# A nanobody against an Hda lid domain-containing protein

The target is an Hda lid domain-containing protein from Gammaproteobacteria, and the sequence used may be a single domain of it. The binder is a 114-residue nanobody.

Target sequence: MAFGLPDLLSRLRAGLVYQMTSLDDEGKYAALRLRAANRGIEITDDVSEYLLRRYPRDMKILFALLERIDQTSLQRKRRVTIPLIREMEAELQG

Starting nanobody: QVQLVESGGGLVQAGGSLRLSCAASGSISSFRFVGWYRQAPGKQRELVAAILLKSLLVYADSVKGRFTLSRDNAKNTVYLQMNSLKPEDTAVYYCNVDDNGDYWGQGTQVTVSS

The predicted pose of the binder on its target:
């Protein structure tokens, strides 16, 4: 073994941080999709892009959005799509 | 770049109320996101309350039940009604919209004395 536990943790942390900061746009969209799937919310990369381009990249905000969208998808028996999200935005303006 | 003007701050005793206003140069109803943030000295700016999907209201846990976010499209203004204020609510409050980059207004100071 070439290094001890603290050195290994430092290398792993540096590698994780570097990889996250190097994500291209498709990687960022896939990461949001994966994290949503871990919470039981199925979305596509184009939905991820739509949300990430238009809303703050704050996880509390993004998951509040996804939960409301998912609830509406279930309510209306429609898949989570950009047209559905745009209808939600238009209807709720009053 | 959207111009934002915050107002309504001031000095208030704990338990008191204030109503903050955010006026925007564009039509406030067209924004998908409108949010209030605050920054206390020596701390990072944090989200306090937001309108998402043009109408979904989200609040930080520390302000739920005390703060109410509302929008008046006729006046092109977003309001933050702050009730039951606590000393820990002392901060400069800022509004922001959509992706406005690094552009922030001057904010409005809220000071809550004990």
């Amino acid at each position: 073994m070439a290094f001890g536990l603290p050195d290994l943790l430092s290398r792993l942390r540096a590698g994780l941080v570097y990889q996250m900061t190097s994500l291209d746009d498709e990687g960022k969209y896939a990461a949001l999709r994966l994290r949503a799937a871990n919470r039981g919310i199925e979305i596509t990369d184009d939905v991820s892009e739509y949300l990430l381009r238009r809303y703050p990249r704050d996880m509390k905000i993004l998951f509040a959005l996804l939960e409301r969208i998912d609830q509406t998808s279930l309510q209306r028996k429609r898949r989570v799509t950009i047209p559905l999200i745009r209808e939600m935005e238009a209807e709720l303006q009053g | 770049q959207v111009q934002l003007v915050e107002s309504g701050g001031g000095l208030v005793q704990a338990g008191g109320s204030l109503r903050l206003s955010c006026a925007a140069s564009g039509s406030i109803s067209s924004f998908r996101f409108v949010g209030w943030y605050r920054q206390a000295p020596g701390k990072q700016r944090e989200l306090v309350a937001a309108i998402l999907l043009k109408s979904l209201l989200v609040y930080a846990d520390s302000v739920k039940g005390r703060f109410t976010l509302s929008r008046d499209n006729a006046k092109n203004t977003v309001y933050l009604q702050m009730n039951s204020l606590k000393p820990e609510d002392t901060a400069v409050y800022y509004c922001n919209v959509d992706d406005n980059g690094d552009y922030w207004g001057q904010g409005t100071q809220v000071t809550v004395s004990s």

Residues are numbered sequentially along each chain, without an antibody numbering scheme. All structures and effects on binding described here were computed with a model, and none was measured.

The site on the target comprised the helical residues R54, K60, I61, A64, L65, R68, E89, L92 and Q93, along with the loop residues Y55, P56 and D58. At the start, the nanobody's CDR1 lay against target R54, Y55, P56 and I61, and its CDR2 against target K60, I61, L65 and R68. From the framework, binder L47 touched target I61, and binder D61 formed a salt bridge with target K60.

At each step, a script made a mutation in the incumbent, the best design so far, and the two were compared.

## Step 1: L53V

Binder L53, in CDR2, rested against target L65 and was shortened to valine. The modelled interface deteriorated sharply.

The variant could not be placed on the target with confidence. Valine is also hydrophobic, but it branches closer to the backbone, so it may have lacked the reach or shape that this position needed. The starting design remained the incumbent.

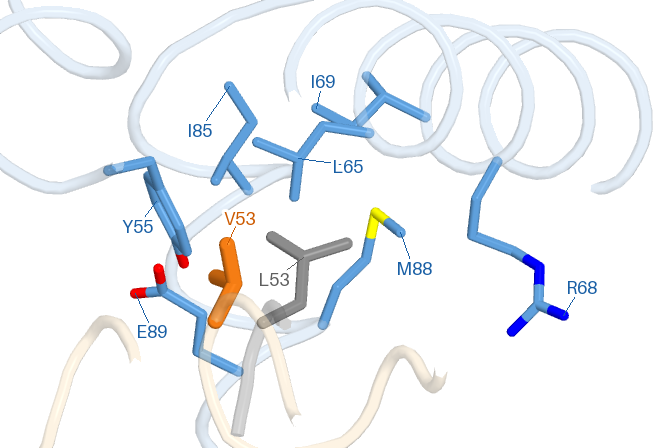
L53V laid onto the earlier design's pose near target Y55, L65 and E89, with the old side chain gray, the new one orange and target residues blue. Only one of the repeated predictions is pictured each time, with dashes for its possible hydrogen bonds; a bond that most other predictions lack is treated as absent in the text.

## Step 2: L52T

The neighbouring binder L52, in contact with target I61 and L65, became threonine. This made the modelled interface deteriorate.

Again there was no reliable pose to inspect. Threonine is smaller and carries a hydroxyl group, so it was probably a poor partner for two aliphatic side chains. The leucine stayed.

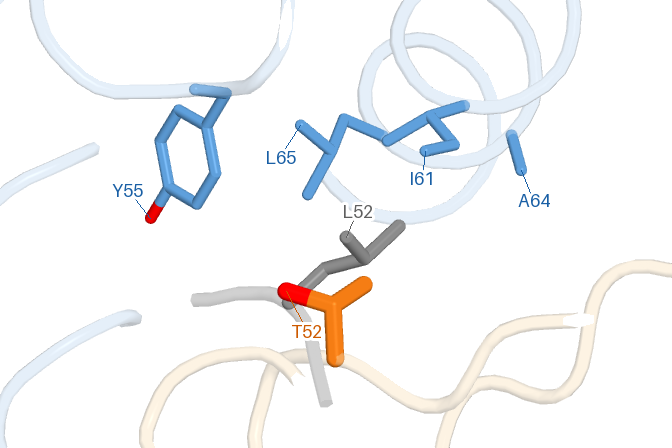
L52T with target Y55, I61, A64 and L65.

## Step 3: Y59Q

Glutamine replaced binder Y59, a CDR2 residue that only grazed target K60. The modelled interface came out about the same.

The glutamine's contact was just as faint, suggesting that the ring had contributed little. The pose shifted, and binder K64 no longer sat near the like charge of target K60, with no evident benefit. The mutation was not kept.

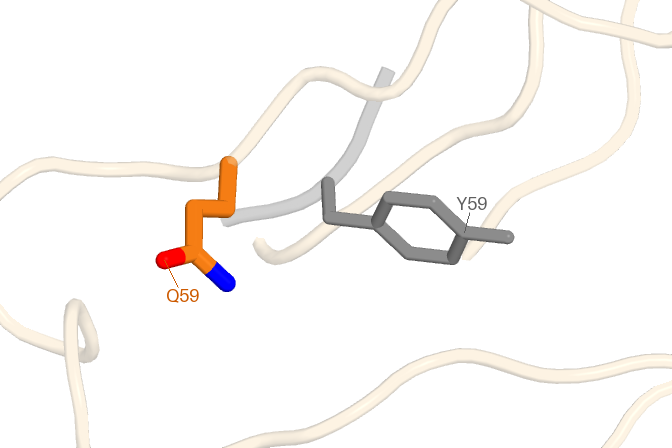
Y59Q, with no target residue close enough to be drawn.

## Step 4: R32I

In CDR1, binder R32 leaned on target R54 and Y55, bringing two positive charges together. With isoleucine in its place, the modelled interface held level.

I32 just brushed target Q93, and the pose moved. Binder L53 left target L65 for Y55 and Q93, binder L47 picked up target K60, and binder K64 moved away from that lysine. Relief from repulsion and the new contacts may have offset the lost packing. The incumbent was unchanged.

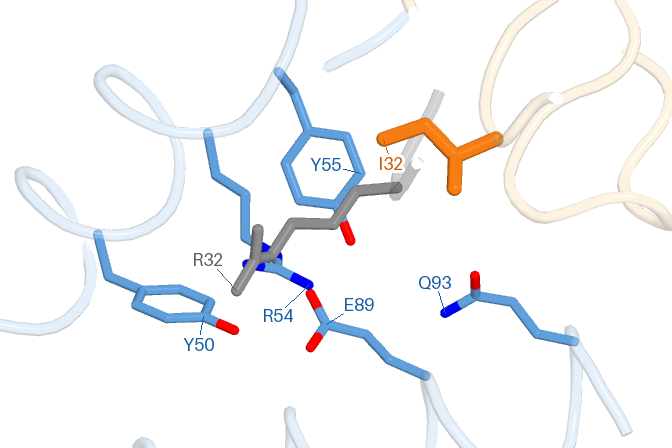
R32I with target Y50, R54, Y55, E89 and Q93.

## Step 5: S55I

Binder S55, in CDR2, had no consistent contact with the target and was mutated to isoleucine. A large deterioration of the modelled interface followed.

No dependable pose emerged, and the serine's contacts offer no explanation. In this design, a bulkier side chain may have disturbed how the loop settled onto the target. The serine was retained.

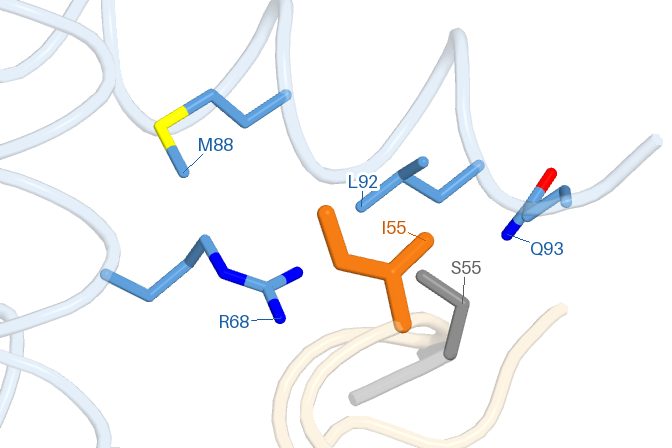
S55I laid onto the earlier design's pose, with target R68, M88, L92 and Q93.

## Step 6: D98R

Binder D98, in CDR3, made only glancing contact with target R54. When it became arginine, the modelled interface improved.

R98 lay against target Y55 and P56. Choosing by charge alone would have favored aspartate near a target arginine, but the long side chain offered more surface to the tyrosine and proline rings. That packing was the likely source of the gain, and the D98R design became the incumbent.

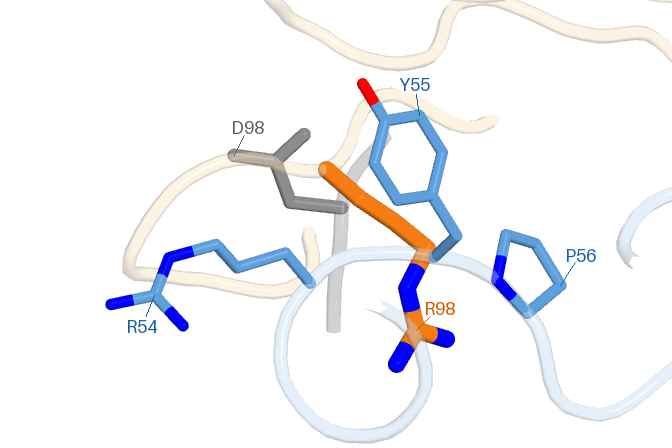
D98R with target R54, Y55 and P56.

## Step 7: Y59D

Binder Y59, still at the fringe of target K60, was changed to aspartate. The modelled interface neither improved nor deteriorated appreciably.

D59 made a backbone hydrogen bond to target K60, but no salt bridge appeared. Opposite charges need a suitable geometry to pair, and this position seemed too peripheral to supply it. Y59 was kept.

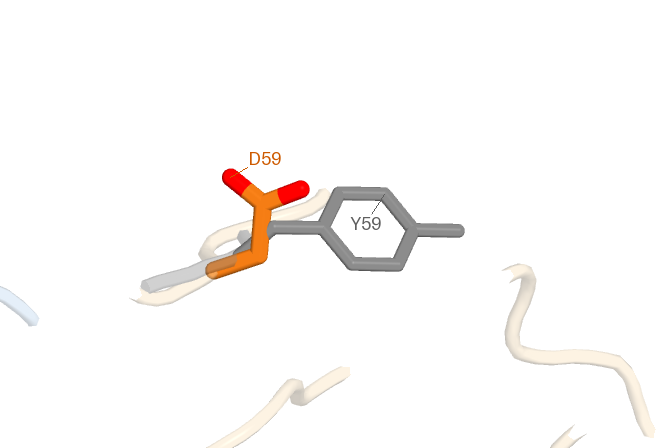
Y59D, with the old binder laid onto the new pose and no target residue close enough to be drawn.

## Step 8: F33V

In the incumbent, binder F33 of CDR1 touched target Y55, P56 and I61. Reducing it to valine improved the modelled interface.

V33 kept Y55 and P56 but no longer reached I61. Elsewhere, binder L47 gained contact with target D58, and binder R32 stopped packing against target E89. The smaller side chain may have let the nanobody seat more comfortably against the target loop, though the contacts do not establish this. The new incumbent carried F33V+D98R.

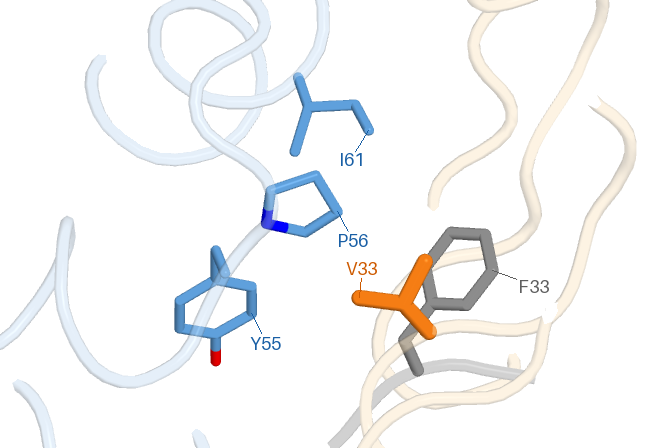
F33V with target Y55, P56 and I61.

## Step 9: N100G

Binder N100, a CDR3 residue with no persistent target contact, was replaced by glycine. The modelled interface was essentially unchanged.

Glycine found no lasting contact either, so the side chain here appeared to matter little. The incumbent stood.

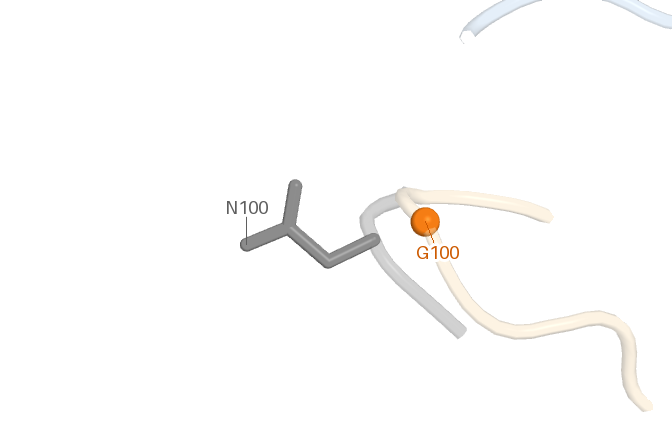
N100G, with no target residue near enough to be shown.

## Step 10: S29E

Glutamate was introduced at binder S29 in CDR1, where the serine had no regular partner on the target. This left the modelled interface much as it was.

E29 only skimmed target Q93. Its charge probably faced mostly solvent, and the mutation was set aside.

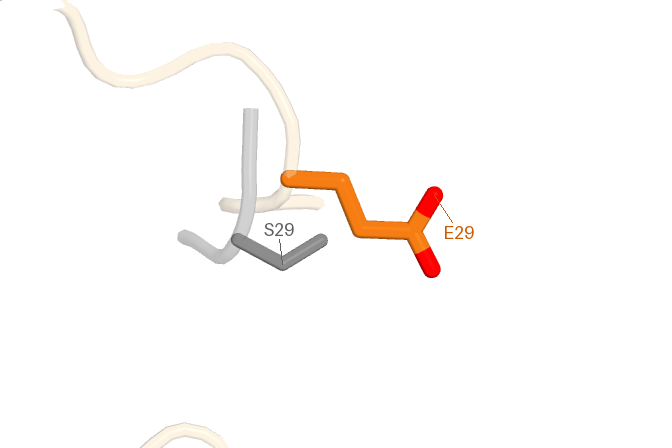
S29E, with no target residue within drawing range.

## Step 11: R32P

Binder R32 now formed a salt bridge with target E89, while lying against target Y55 and the like-charged R54. It was mutated to proline, and the modelled interface deteriorated.

P32 touched only Y55. Binder R98 gained packing against target R54 and hydrogen bonds to the backbone of target R53 and Y55, which evidently did not compensate. Since isoleucine had been tolerated here without a salt bridge, proline's restriction of the CDR1 backbone was a plausible cause. R32 remained.

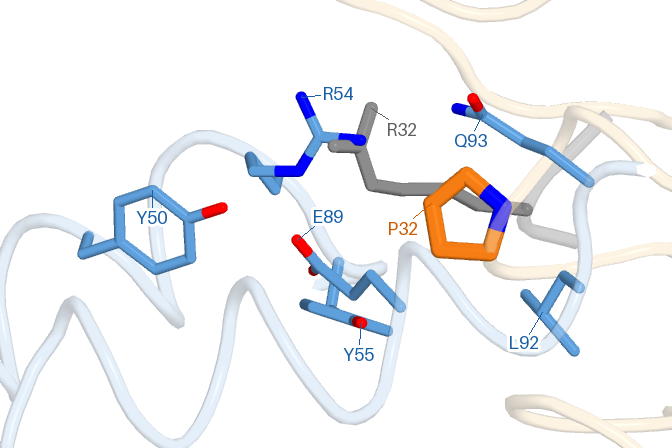
R32P with nearby target residues including R54, Y55 and E89.

## Step 12: R32M

The same binder arginine, with its contacts to target R54, Y55 and E89, was exchanged for methionine. There was no clear change in the modelled interface.

M32 packed against R54 alone. Removing the charge ended both an attraction to E89 and a repulsion from R54, and these may have roughly cancelled. The result also pointed to proline itself as the problem in the previous step. The incumbent kept its arginine.

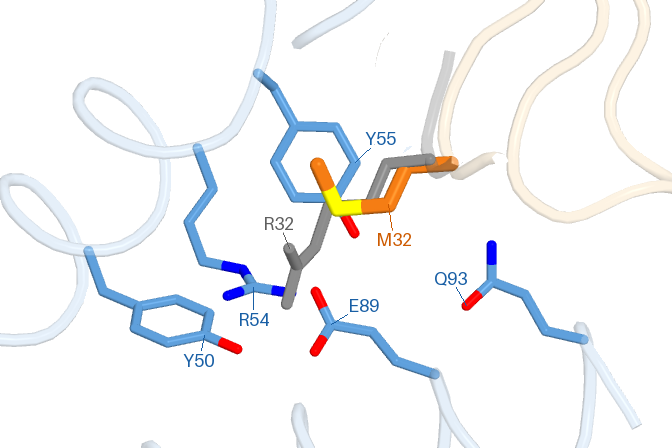
R32M with target Y50, R54, Y55, E89 and Q93.

## Step 13: S30N

Binder S30, in CDR1, lightly touched target Q93 and became asparagine. The modelled interface stayed about level.

N30 formed a backbone hydrogen bond to Q93. An exposed hydrogen bond often gains little because it replaces one to water, which may have applied here. The mutation was not adopted.

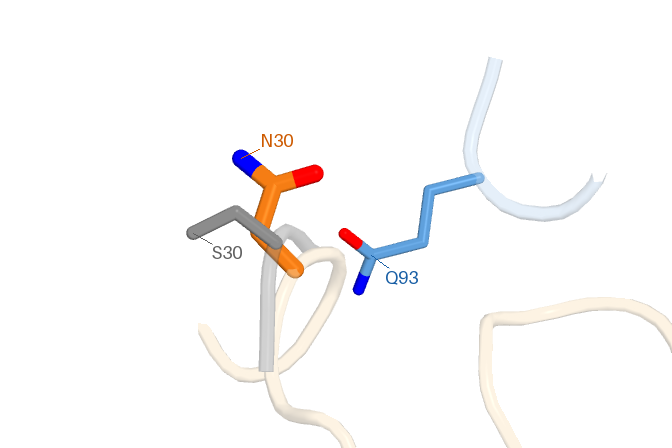
N30 and the serine it replaced, beside target Q93.

## Step 14: S55I

Isoleucine was placed at binder position 55 again, this time in the F33V+D98R incumbent, where S55 grazed target L92. The modelled interface showed no real change.

I55 packed against L92, a reasonable hydrophobic pairing that brought no net advantage. The contrast with step 5 suggests that the intervening mutations had changed how CDR2 met the target, so an outcome in one background need not hold in another. S55 stayed.

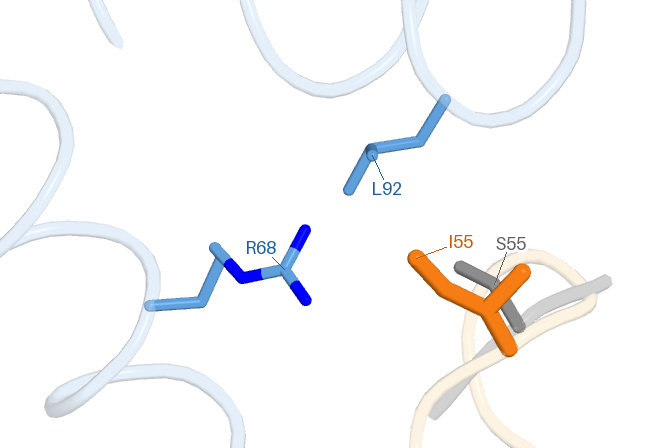
S55I with target R68 and L92.

## Step 15: R98Y

Binder R98, lying against target Y55 and P56, was replaced by tyrosine. The modelled interface improved.

Y98 touched the same residues, probably with a better fit: aromatic rings pack well against tyrosine and proline, and this one brought no positive charge near target R54. Other changes may have contributed. Binder Y37 gained a hydrogen bond to target D58, binder S55 gained one to the backbone of target L92, and binder L56 packed against L92. Binder L47 lost contact with target D58, as did binder V58 with target K60. The tyrosine was carried forward alongside V33.

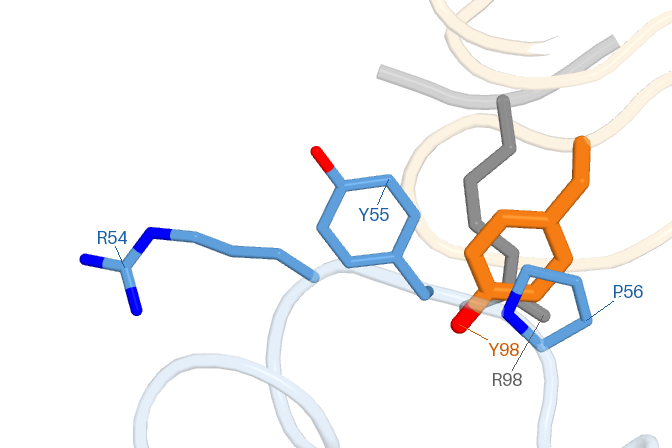
R98Y with target R54, Y55 and P56.

## Step 16: Y98D

Binder Y98, packed against target Y55 and P56, was returned to the original aspartate. With that, the modelled interface deteriorated.

D98 touched only P56. The hydrogen bonds from binder Y37 and S55 disappeared, along with the salt bridge between binder R32 and target E89. Binder V33, L47 and V58 regained contact with target Y55, D58 and K60, respectively, without making up the loss. All three residues tried at position 98 fit the idea that it benefits from a side chain large enough to cover both target rings. Y98 was retained.

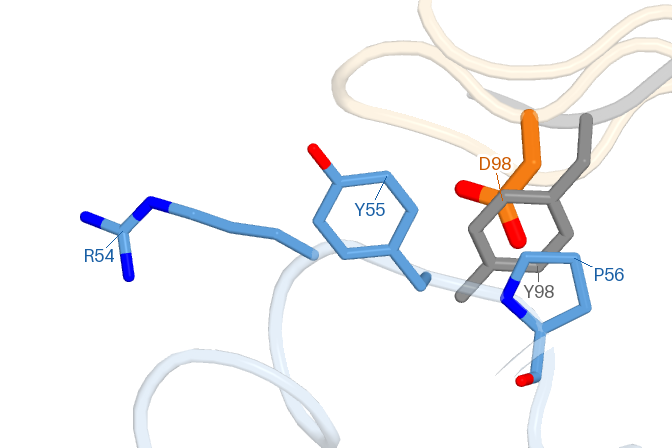
Y98D with target R54, Y55 and P56.

## Step 17: N100G

Binder N100, still without a stable target contact, was mutated to glycine in the incumbent carrying Y98. The modelled interface remained comparable.

G100 likewise did not engage the target, and binder L56 lost contact with target L65 at no apparent cost. The incumbent was not replaced.

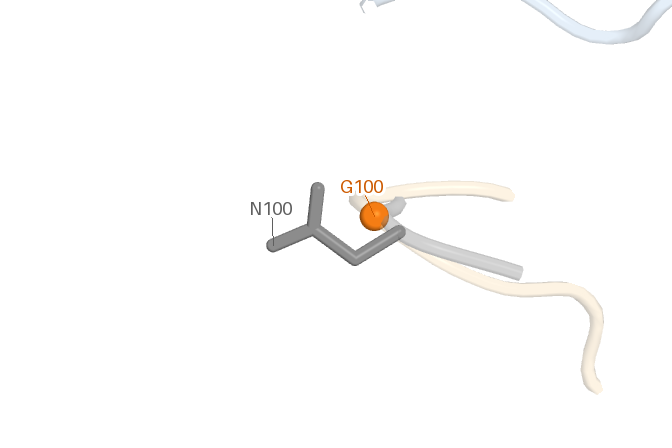
N100G, with no target residue close enough to appear.

## The resulting design: F33V+D98Y

The best design differed from the start by F33V+D98Y. Its modelled interface was greatly improved, although the prediction carried only moderate confidence.

Final nanobody: QVQLVESGGGLVQAGGSLRLSCAASGSISSFRVVGWYRQAPGKQRELVAAILLKSLLVYADSVKGRFTLSRDNAKNTVYLQMNSLKPEDTAVYYCNVYDNGDYWGQGTQVTVSS

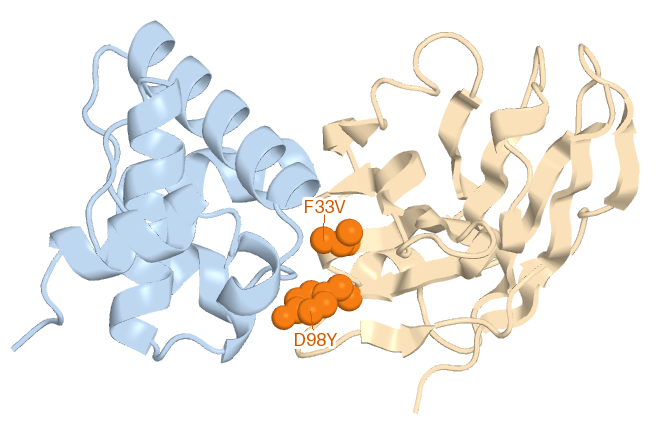
The whole final complex, with the target pale blue, the binder pale orange and the side chains that differ from the start as orange spheres.

## What this target wants from a binder

The predictions favored covering target Y55 and P56 with a large side chain at binder position 98, where tyrosine did better than arginine and both did better than aspartate. Alongside it, at binder position 33, they favored compact valine over phenylalanine.

They also favored keeping the CDR2 leucines. In the final model, binder L52 covered target I61 and L65, while binder L53 met target Y55, E89, L92 and Q93. Binder L56 lay against target L65, R68 and L92, with further packing from binder L47, K54 and V58, though these four were never varied.

Polar contacts ran from binder Y37 to target D58, from binder S55 to the backbone of target L92, and from binder R32 to target E89 and the backbone of R54. The arginine was replaceable by methionine or isoleucine in the designs tested, and mutations at binder positions 29, 30, 59 and 100 made little difference.

The predictions argued against shortening binder L52 to threonine or L53 to valine, and against proline at position 32 or aspartate at 98. Isoleucine at binder position 55 was neutral at best and very costly in the starting design.